Mutating a nanobody against an FHA domain-containing protein

The target is an FHA domain-containing protein from unclassified Acidobacteriota, and the sequence may cover just one domain of it. Every structure and binding effect described here is computed, and none is measured.

Target sequence: MTITITVTKGGPSSPLVYQLTQARTSIGRAGGGADIEIDDPQVSALHCAVGVTQDMVRLCDLDSANGTYLNGERVEAAELEHLTEFCLGSTWLVVTIVPKHFNVSENSI

Starting nanobody (VHH): QVQLVESGGGSVQAGGSLRLSCAASGVTSSISAMGWFRQAPGKQREFVAAIVLSLDETYYADSVKGRFTITRDNAKNTMYLQMDSLKPEDTAVYYCNAEARLSGGGFADYWGQGTQVTVSS

A model of the two together, with the target as the first chain:
């Protein structure tokens, strides 16, 4: 699987894209030590983490002060699917999950 | 409302070990995470290690993985950083940090005064 996290703030005007290369990737406020850094003062230093196994991508909140939100609801943990959106503070994130060797653009669109 | 005091810094030869301590006082029940940062002369402060207290989960900068270990003593509200296999590039002022929840929502960061670690080649 090729897994990416796309980070946007208030919209997709200047997204930052991160390819996940390790079994566990932390997400948090810039300067706080997380693997993916969010420029948002409402995000905890170590806010949440994304775990990758052979066939599962799982989001876990790291006891964040303001919470991790999936579909508008606070979660402690959730399995992520392709194009799932989640929110930390005022920052929106989207996960993409693409099977290996399936990088062909959609030519029918 | 949280005070942090570091201790245990000093001078050591390369390959040696030191153990830093960070004692927390004040409204310590509000602390959700604690960690260590360091700053060498003329450099920006960098992350070293952290622990999320309720989850007992630890995080380390790549430059220190396998050499440094964060631990804690909940009875004393004290966090430790065991530093083994020290290198000259570990020379810095080490700061304890705590992220604590505020009663009105949100959070604040608290910092200790820093403790010097010097590693001679």
């Amino acid at each position: 699987m090729t897994i990416t996290i796309t980070v946007t703030k208030g919209g997709p005007s200047s997204p930052l894209v991160y390819q996940l290369t390790q079994a566990r990737t932390s997400i948090g406020r810039a300067g706080g030590g997380a693997d993916i850094e969010i420029d948002d003062p409402q995000v905890s230093a170590l806010h949440c983490a994304v775990g990758v196994t052979q066939d599962m991508v799982r989001l876990c909140d790291l006891d964040s002060a303001n919470g991790t939100y999936l579909n508008g609801e606070r979660v402690e943990a959730a399995e992520l699917e392709h194009l799932t959106e989640f929110c930390l503070g005022s920052t929106w994130l989207v996960v993409t999950i693409v099977p290996k060797h399936f990088n062909v653009s959609e030519n029918s669109i | 409302q949280v005070q942090l005091v570091e201790s245990g810094g000093g001078s050591v030869q390369a390959g040696g070990s030191l153990r830093l301590s960070c004692a927390a006082s004040g409204v310590t029940s509000s602390i959700s995470a604690m960690g260590w940062f360091r700053q060498a002369p003329g450099k920006q402060r960098e992350f070293v290690a952290a622990i999320v207290l309720s989850l007992d989960e630890t995080y380390y900068a790549d430059s220190v993985k396998g050499r440094f270990t964060i631990t804690r003593d909940n009875a004393k509200n004290t966090m430790y950083l065991q530093m083994d296999s020290l290198k000259p590039e570990d020379t810095a002022v080490y700061y304890c940090n705590a992220e604590a929840r505020l009663s009105g929502g949100g959070f604040a960061d608290y910092w200790g005064q820093g403790t010097q670690v010097t590693v001679s080649s």

Numbering runs sequentially along each chain and follows no antibody scheme.

In the starting design, CDR2 rests Val52, Leu55 and Tyr59 on a patch formed by target Leu46 and Leu62, while Glu57 and Tyr59 engage target Arg24. CDR3 pairs Glu99 and Asp109 with target Arg29, pairs Arg101 with target Asp63, and lays Phe107 across the target's loops. Framework residues Phe37 and Phe47 lie against target Gly32 and Gly33. Each variant is compared with the baseline, the best design so far.

1. L55F and E57I alter CDR2, where Leu55 touches target Leu62 and Glu57 forms a salt bridge with target Arg24. There is reason to expect that the pair makes binding much weaker. No reliable bound arrangement emerges. Lost charge pairing or the bulkier ring could be responsible, but this variant cannot separate them.

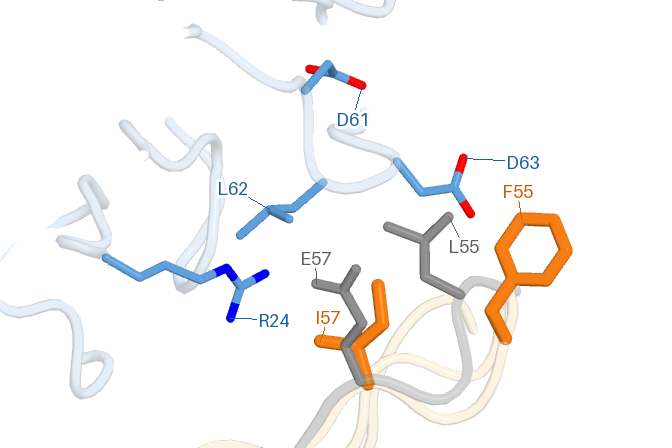
L55F and E57I are overlaid on the baseline pose near target Arg24 and Leu62, with old side chains gray, new ones orange and target residues blue. Only one of the repeated predictions is pictured each time, with dashes for its possible hydrogen bonds; only those that persist from model to model count as bonds in the text.

2. V52K puts lysine in place of the CDR2 valine that contacts target Leu46 and Leu62. The variant's predicted affinity decreases sharply. The nanobody cannot be placed with confidence, plausibly because a charge is costly to bury against two leucines.

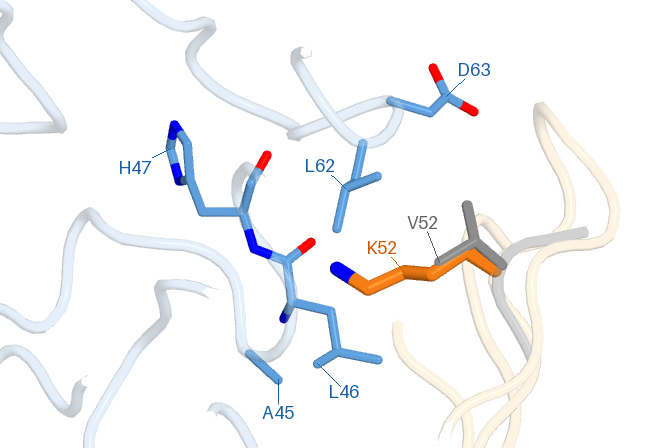
V52K is overlaid on the baseline pose near target Leu46 and Leu62.

3. F107G removes the CDR3 ring that lies against target Arg29, Gln42, Val43, Ser44 and Ala65. If it is introduced, the computed verdict for binding is severe impairment. The complex becomes uncertain. Glycine offers no side chain for packing and probably loosens the loop as well.

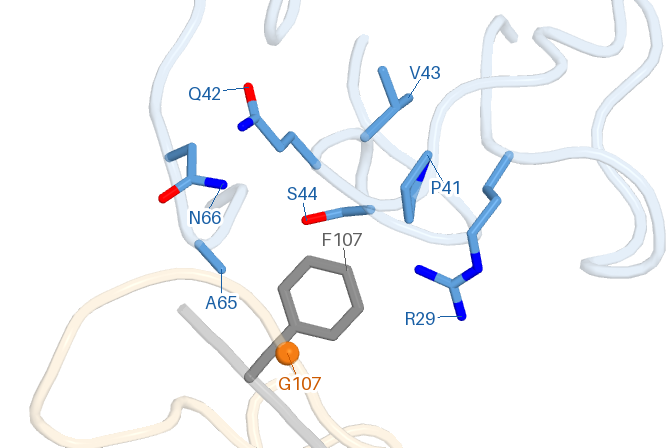
F107G is shown with target Arg29, Gln42, Ser44 and Ala65.

4. S32K lengthens a CDR1 residue that only grazes target Asp63. For this variant, modelled affinity declines. Yet the lysine hydrogen-bonds to the backbone of target Leu46, Leu62 and Asp63 and rests against Asp63 and Ser64, while binder Gly106 gains a backbone hydrogen bond to target Asn66. These gains do not explain the result; stripping water from the lysine may cost more than they return.

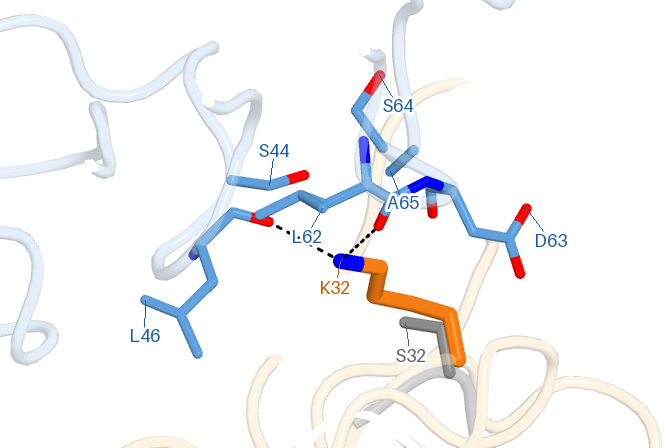
S32K appears beside target Leu46, Leu62, Asp63 and Ser64.

5. G106I adds a branched side chain in CDR3, where glycine lightly brushes target Ala65 and Asn66. The mutation is expected to make binding much weaker. No dependable pose is found. The loop may need glycine's small size or its unusual backbone angles.

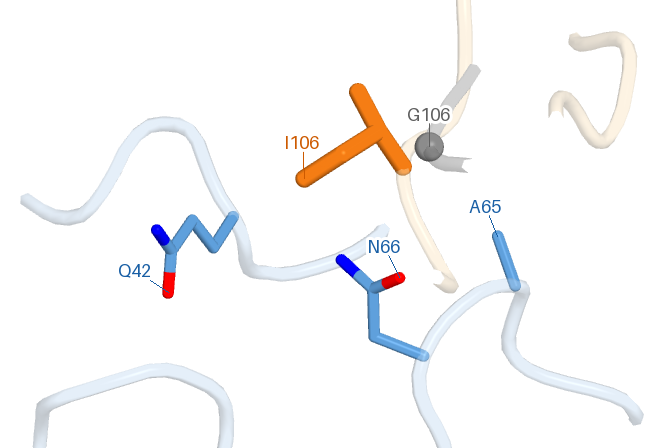
G106I is overlaid on the baseline pose near target Gln42, Ala65 and Asn66.

6. V52I adds one carbon to the CDR2 side chain facing target Leu46 and Leu62. The variant's predicted affinity increases. Isoleucine touches the same two leucines and probably fills the space more snugly, while staying nonpolar as lysine does not. V52I is the first mutation carried into the baseline.

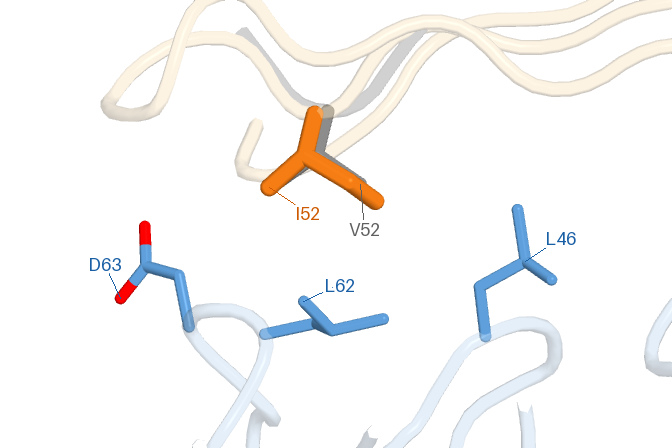
V52I is shown with target Leu46, Leu62 and Asp63.

7. E99Y replaces the CDR3 glutamate that forms a salt bridge with target Arg29 and hydrogen-bonds to target Ser44 and the backbone of Ala45. With this mutation, the prediction is a severe impairment of binding. The model yields no convincing complex. A bulky, neutral tyrosine presumably cannot stand in for a carboxylate serving several polar partners.

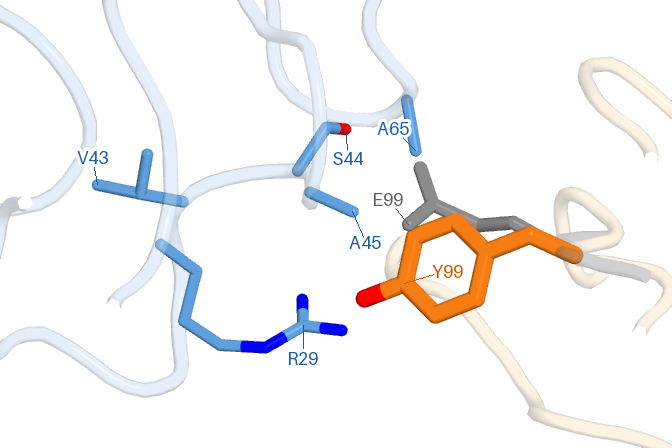
E99Y is overlaid on the baseline pose near target Arg29, Ser44 and Ala45.

8. F107V puts a smaller hydrophobic group in place of the CDR3 ring spanning target Arg29, Gln42 to Ser44, and Ala65. Computed affinity declines. Valine keeps only the Ala65 contact, and the lost packing probably outweighs a new backbone hydrogen bond from binder Gly106 to target Asn66. Binder Arg101 also no longer sits near the like charge of target Arg74.

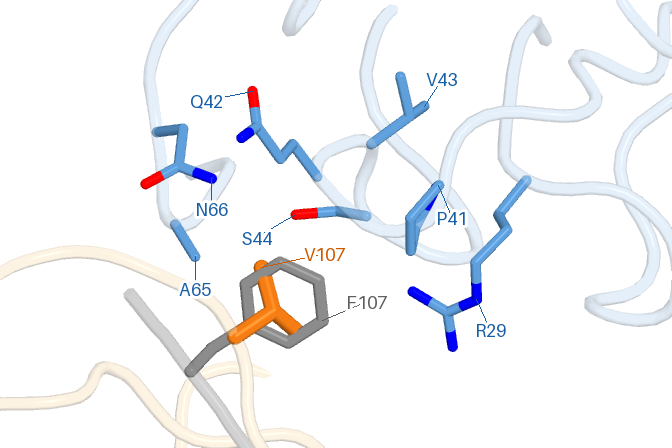
F107V appears with target Arg29, Gln42, Ser44 and Ala65.

9. F107P exchanges the same phenylalanine, with its broad contact across the target's loops, for proline. There is reason to expect stronger binding. Proline touches only target Gln42 and Ala65, so contacts alone do not explain the gain. Its ring restricts the backbone and may hold CDR3 in a suitable shape, as glycine and valine would not. F107P joins V52I in the baseline.

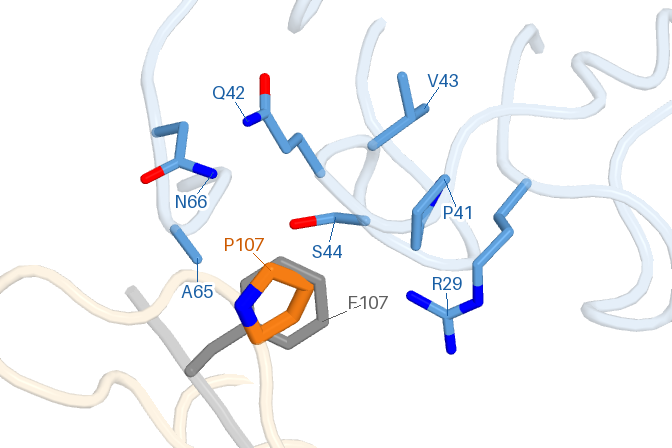
F107P is shown with target Arg29, Gln42, Ser44 and Ala65.

10. S54K places a positive charge where a CDR2 serine hydrogen-bonds to target Asp63. The variant's predicted affinity is roughly maintained. Lysine leans against Asp63 without forming a salt bridge, apparently an even trade for the hydrogen bond. The baseline keeps Ser54.

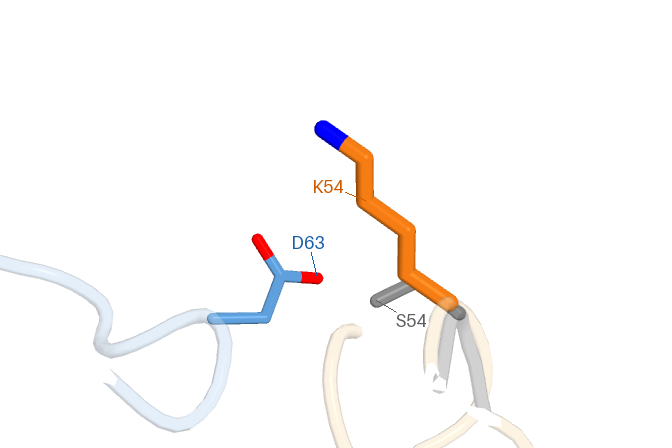
S54K appears beside target Asp63.

11. I52M and L55V change two CDR2 residues: Ile52 touches target Leu46 and Leu62, and Leu55 touches target Leu62. If both are introduced, the computed verdict is severe impairment. No trustworthy pose remains. Both replacements are hydrophobic, which suggests that shape matters on this patch, though neither can be blamed individually.

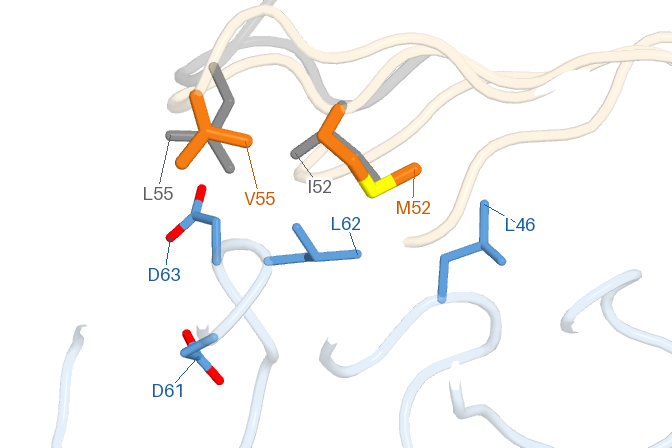
I52M and L55V are shown with target Leu46 and Leu62.

12. L55F, now alone, enlarges the CDR2 leucine resting on target Leu62. For this variant, modelled affinity declines. The ring reaches target Leu62 and Asp63, but may fit less comfortably beside the charged aspartate. The steeper fall in variant 1 hints that E57I does harm of its own, although the baselines differ.

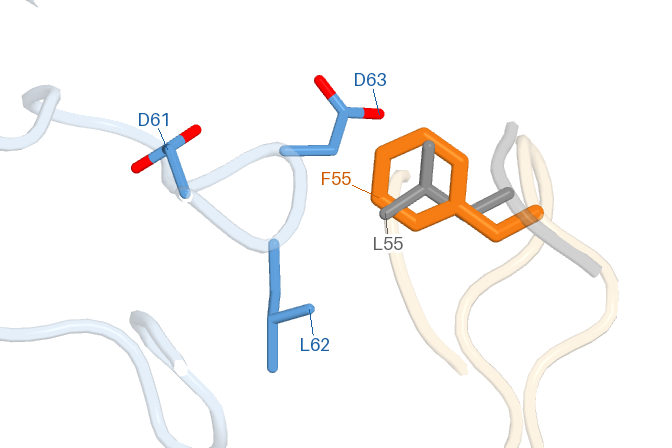
L55F appears with target Asp61, Leu62 and Asp63.

13. S32G and I52L remove the CDR1 side chain skimming target Asp63 and shift the branch of the CDR2 side chain on target Leu46 and Leu62. Together they are expected to weaken binding. Binder Gly32 makes no steady contact, while Leu52 still meets both leucines. Binder Tyr59 loses target Leu62, and binder Glu99 loses its hydrogen bond to target Ser44 while gaining packing against Ala45. Either mutation might shift how the nanobody sits.

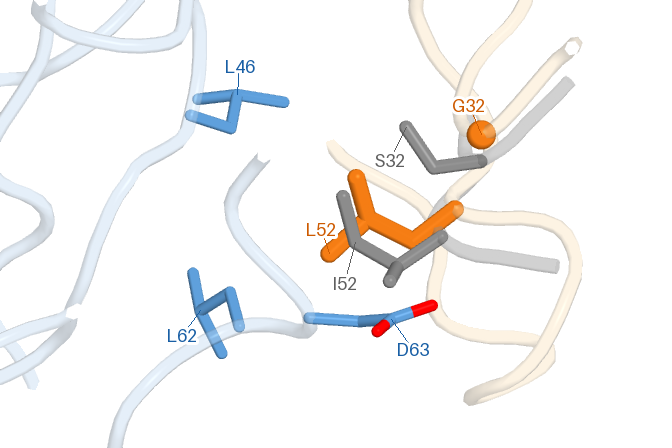
S32G and I52L are shown with target Leu46, Leu62 and Asp63.

14. S32T adds a methyl group to the CDR1 serine that just reaches target Asp63. Predicted affinity stays about the same. Threonine lies against Asp63, and binder Arg101 gains a hydrogen bond to the backbone of target Ala65, but these additions seem to bring little net benefit. Ser32 stays.

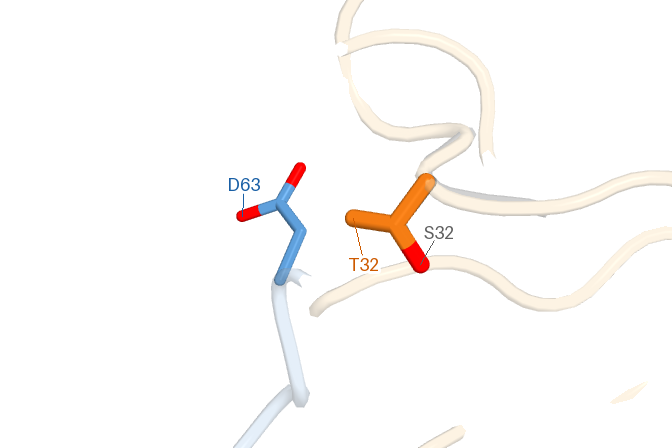
S32T appears beside target Asp63.

15. G106T puts a small polar side chain at the CDR3 position in faint contact with target Ala65 and Asn66. With it, the predicted verdict is impairment. Threonine only grazes target Pro41. Binder Gly105 gains a backbone hydrogen bond to target Asn66, but binder Arg101 loses its bonds to the backbone of target Asp63 and Ser64 and its proximity to target Arg74. As with isoleucine, a branched residue here may distort the loop.

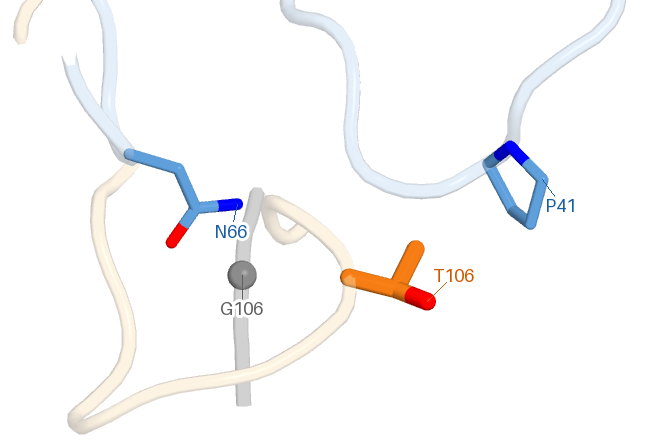
G106T is shown with target Pro41 and Asn66.

16. Y59F and R101K change CDR2 and CDR3. In the current baseline, Tyr59 contacts target Ser26, Leu46 and Leu62. Binder Arg101 forms a salt bridge with target Asp63, bonds to the backbone of Asp63 and Ser64, touches Ala65 and lies near target Arg74. For this variant, computed affinity improves. Phe59 adds packing against target Arg24, which also gains a hydrogen bond to the backbone of binder Thr58. Lys101 gives up the backbone bonds but keeps the salt bridge, rests on Asp63 and Ala65, and avoids Arg74. Better packing, less repulsion or both may contribute, and the two mutations are carried forward together.

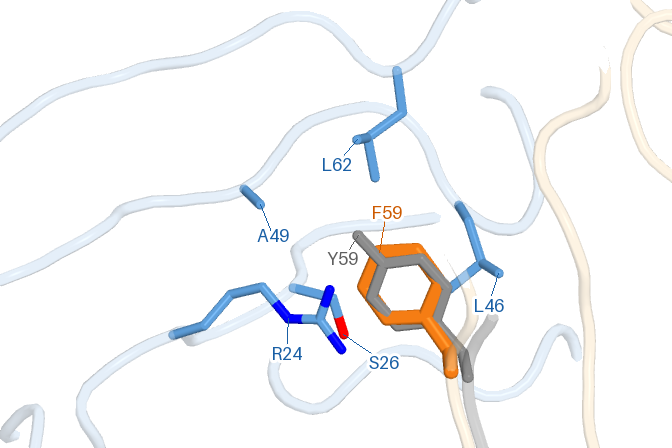
Y59F appears with target Arg24, Ser26, Leu46 and Leu62.

17. L55P substitutes proline for the CDR2 leucine on target Leu62. There is reason to expect much weaker binding. The nanobody has no well-defined placement. Proline probably sacrifices the leucine's packing and forces an unsuitable bend in this loop, so Leu55 stays.

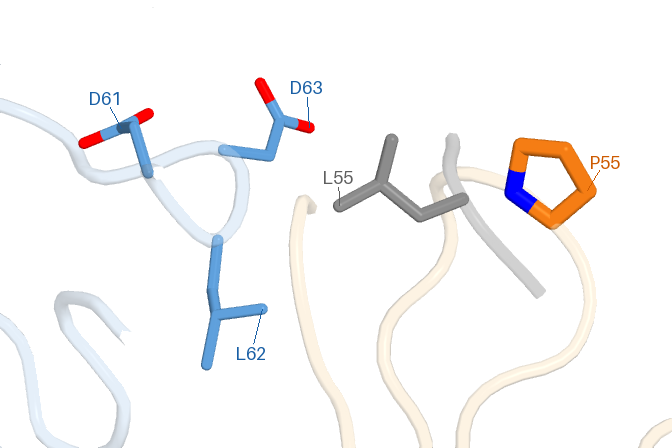
L55P is shown with target Asp61, Leu62 and Asp63.

The best design overall is variant 16, which carries V52I, Y59F, R101K and F107P. It is predicted to bind far better than the starting design, and its interface is modelled with confidence.

Final sequence: QVQLVESGGGSVQAGGSLRLSCAASGVTSSISAMGWFRQAPGKQREFVAAIILSLDETFYADSVKGRFTITRDNAKNTMYLQMDSLKPEDTAVYYCNAEAKLSGGGPADYWGQGTQVTVSS

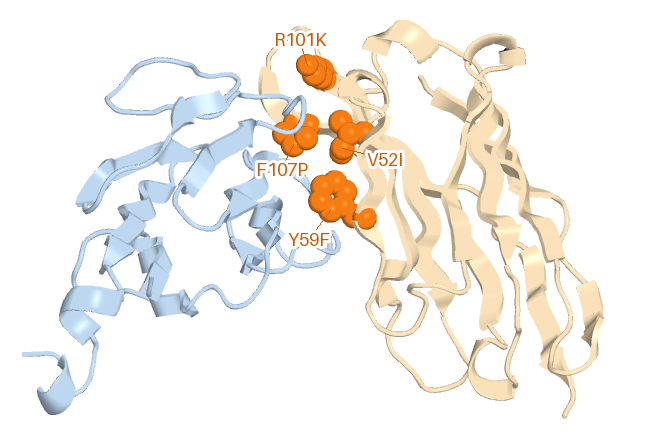
The whole final complex shows the target in pale blue and the binder in pale orange, with side chains that differ from the start as orange spheres.

Against this target, the predictions favor a closely fitted hydrophobic CDR2 surface over target Leu46 and Leu62, made of binder Ile52, Leu55 and an aromatic ring at position 59. Charged partners surround it: binder Glu57 meets target Arg24, binder Glu99 and Asp109 meet target Arg29, and a positive side chain at binder position 101 meets target Asp63. Of these, Glu99 has the most direct support. Phe59 and Lys101 are favored as a pair, while Asp109 and the framework contacts from Phe37 and Phe47 persist untested. In CDR3, the predictions prefer Gly106 followed by Pro107, probably for the loop shape they allow.

Binder positions 32 and 54 tolerate threonine and lysine, respectively, without predicted gain. The changes to avoid in the binder are lysine at 32 or 52, phenylalanine or proline at 55, tyrosine at 99, branched residues at 106, and glycine or valine at 107. Fit and well-placed charge appear to matter more here than simply adding contacts.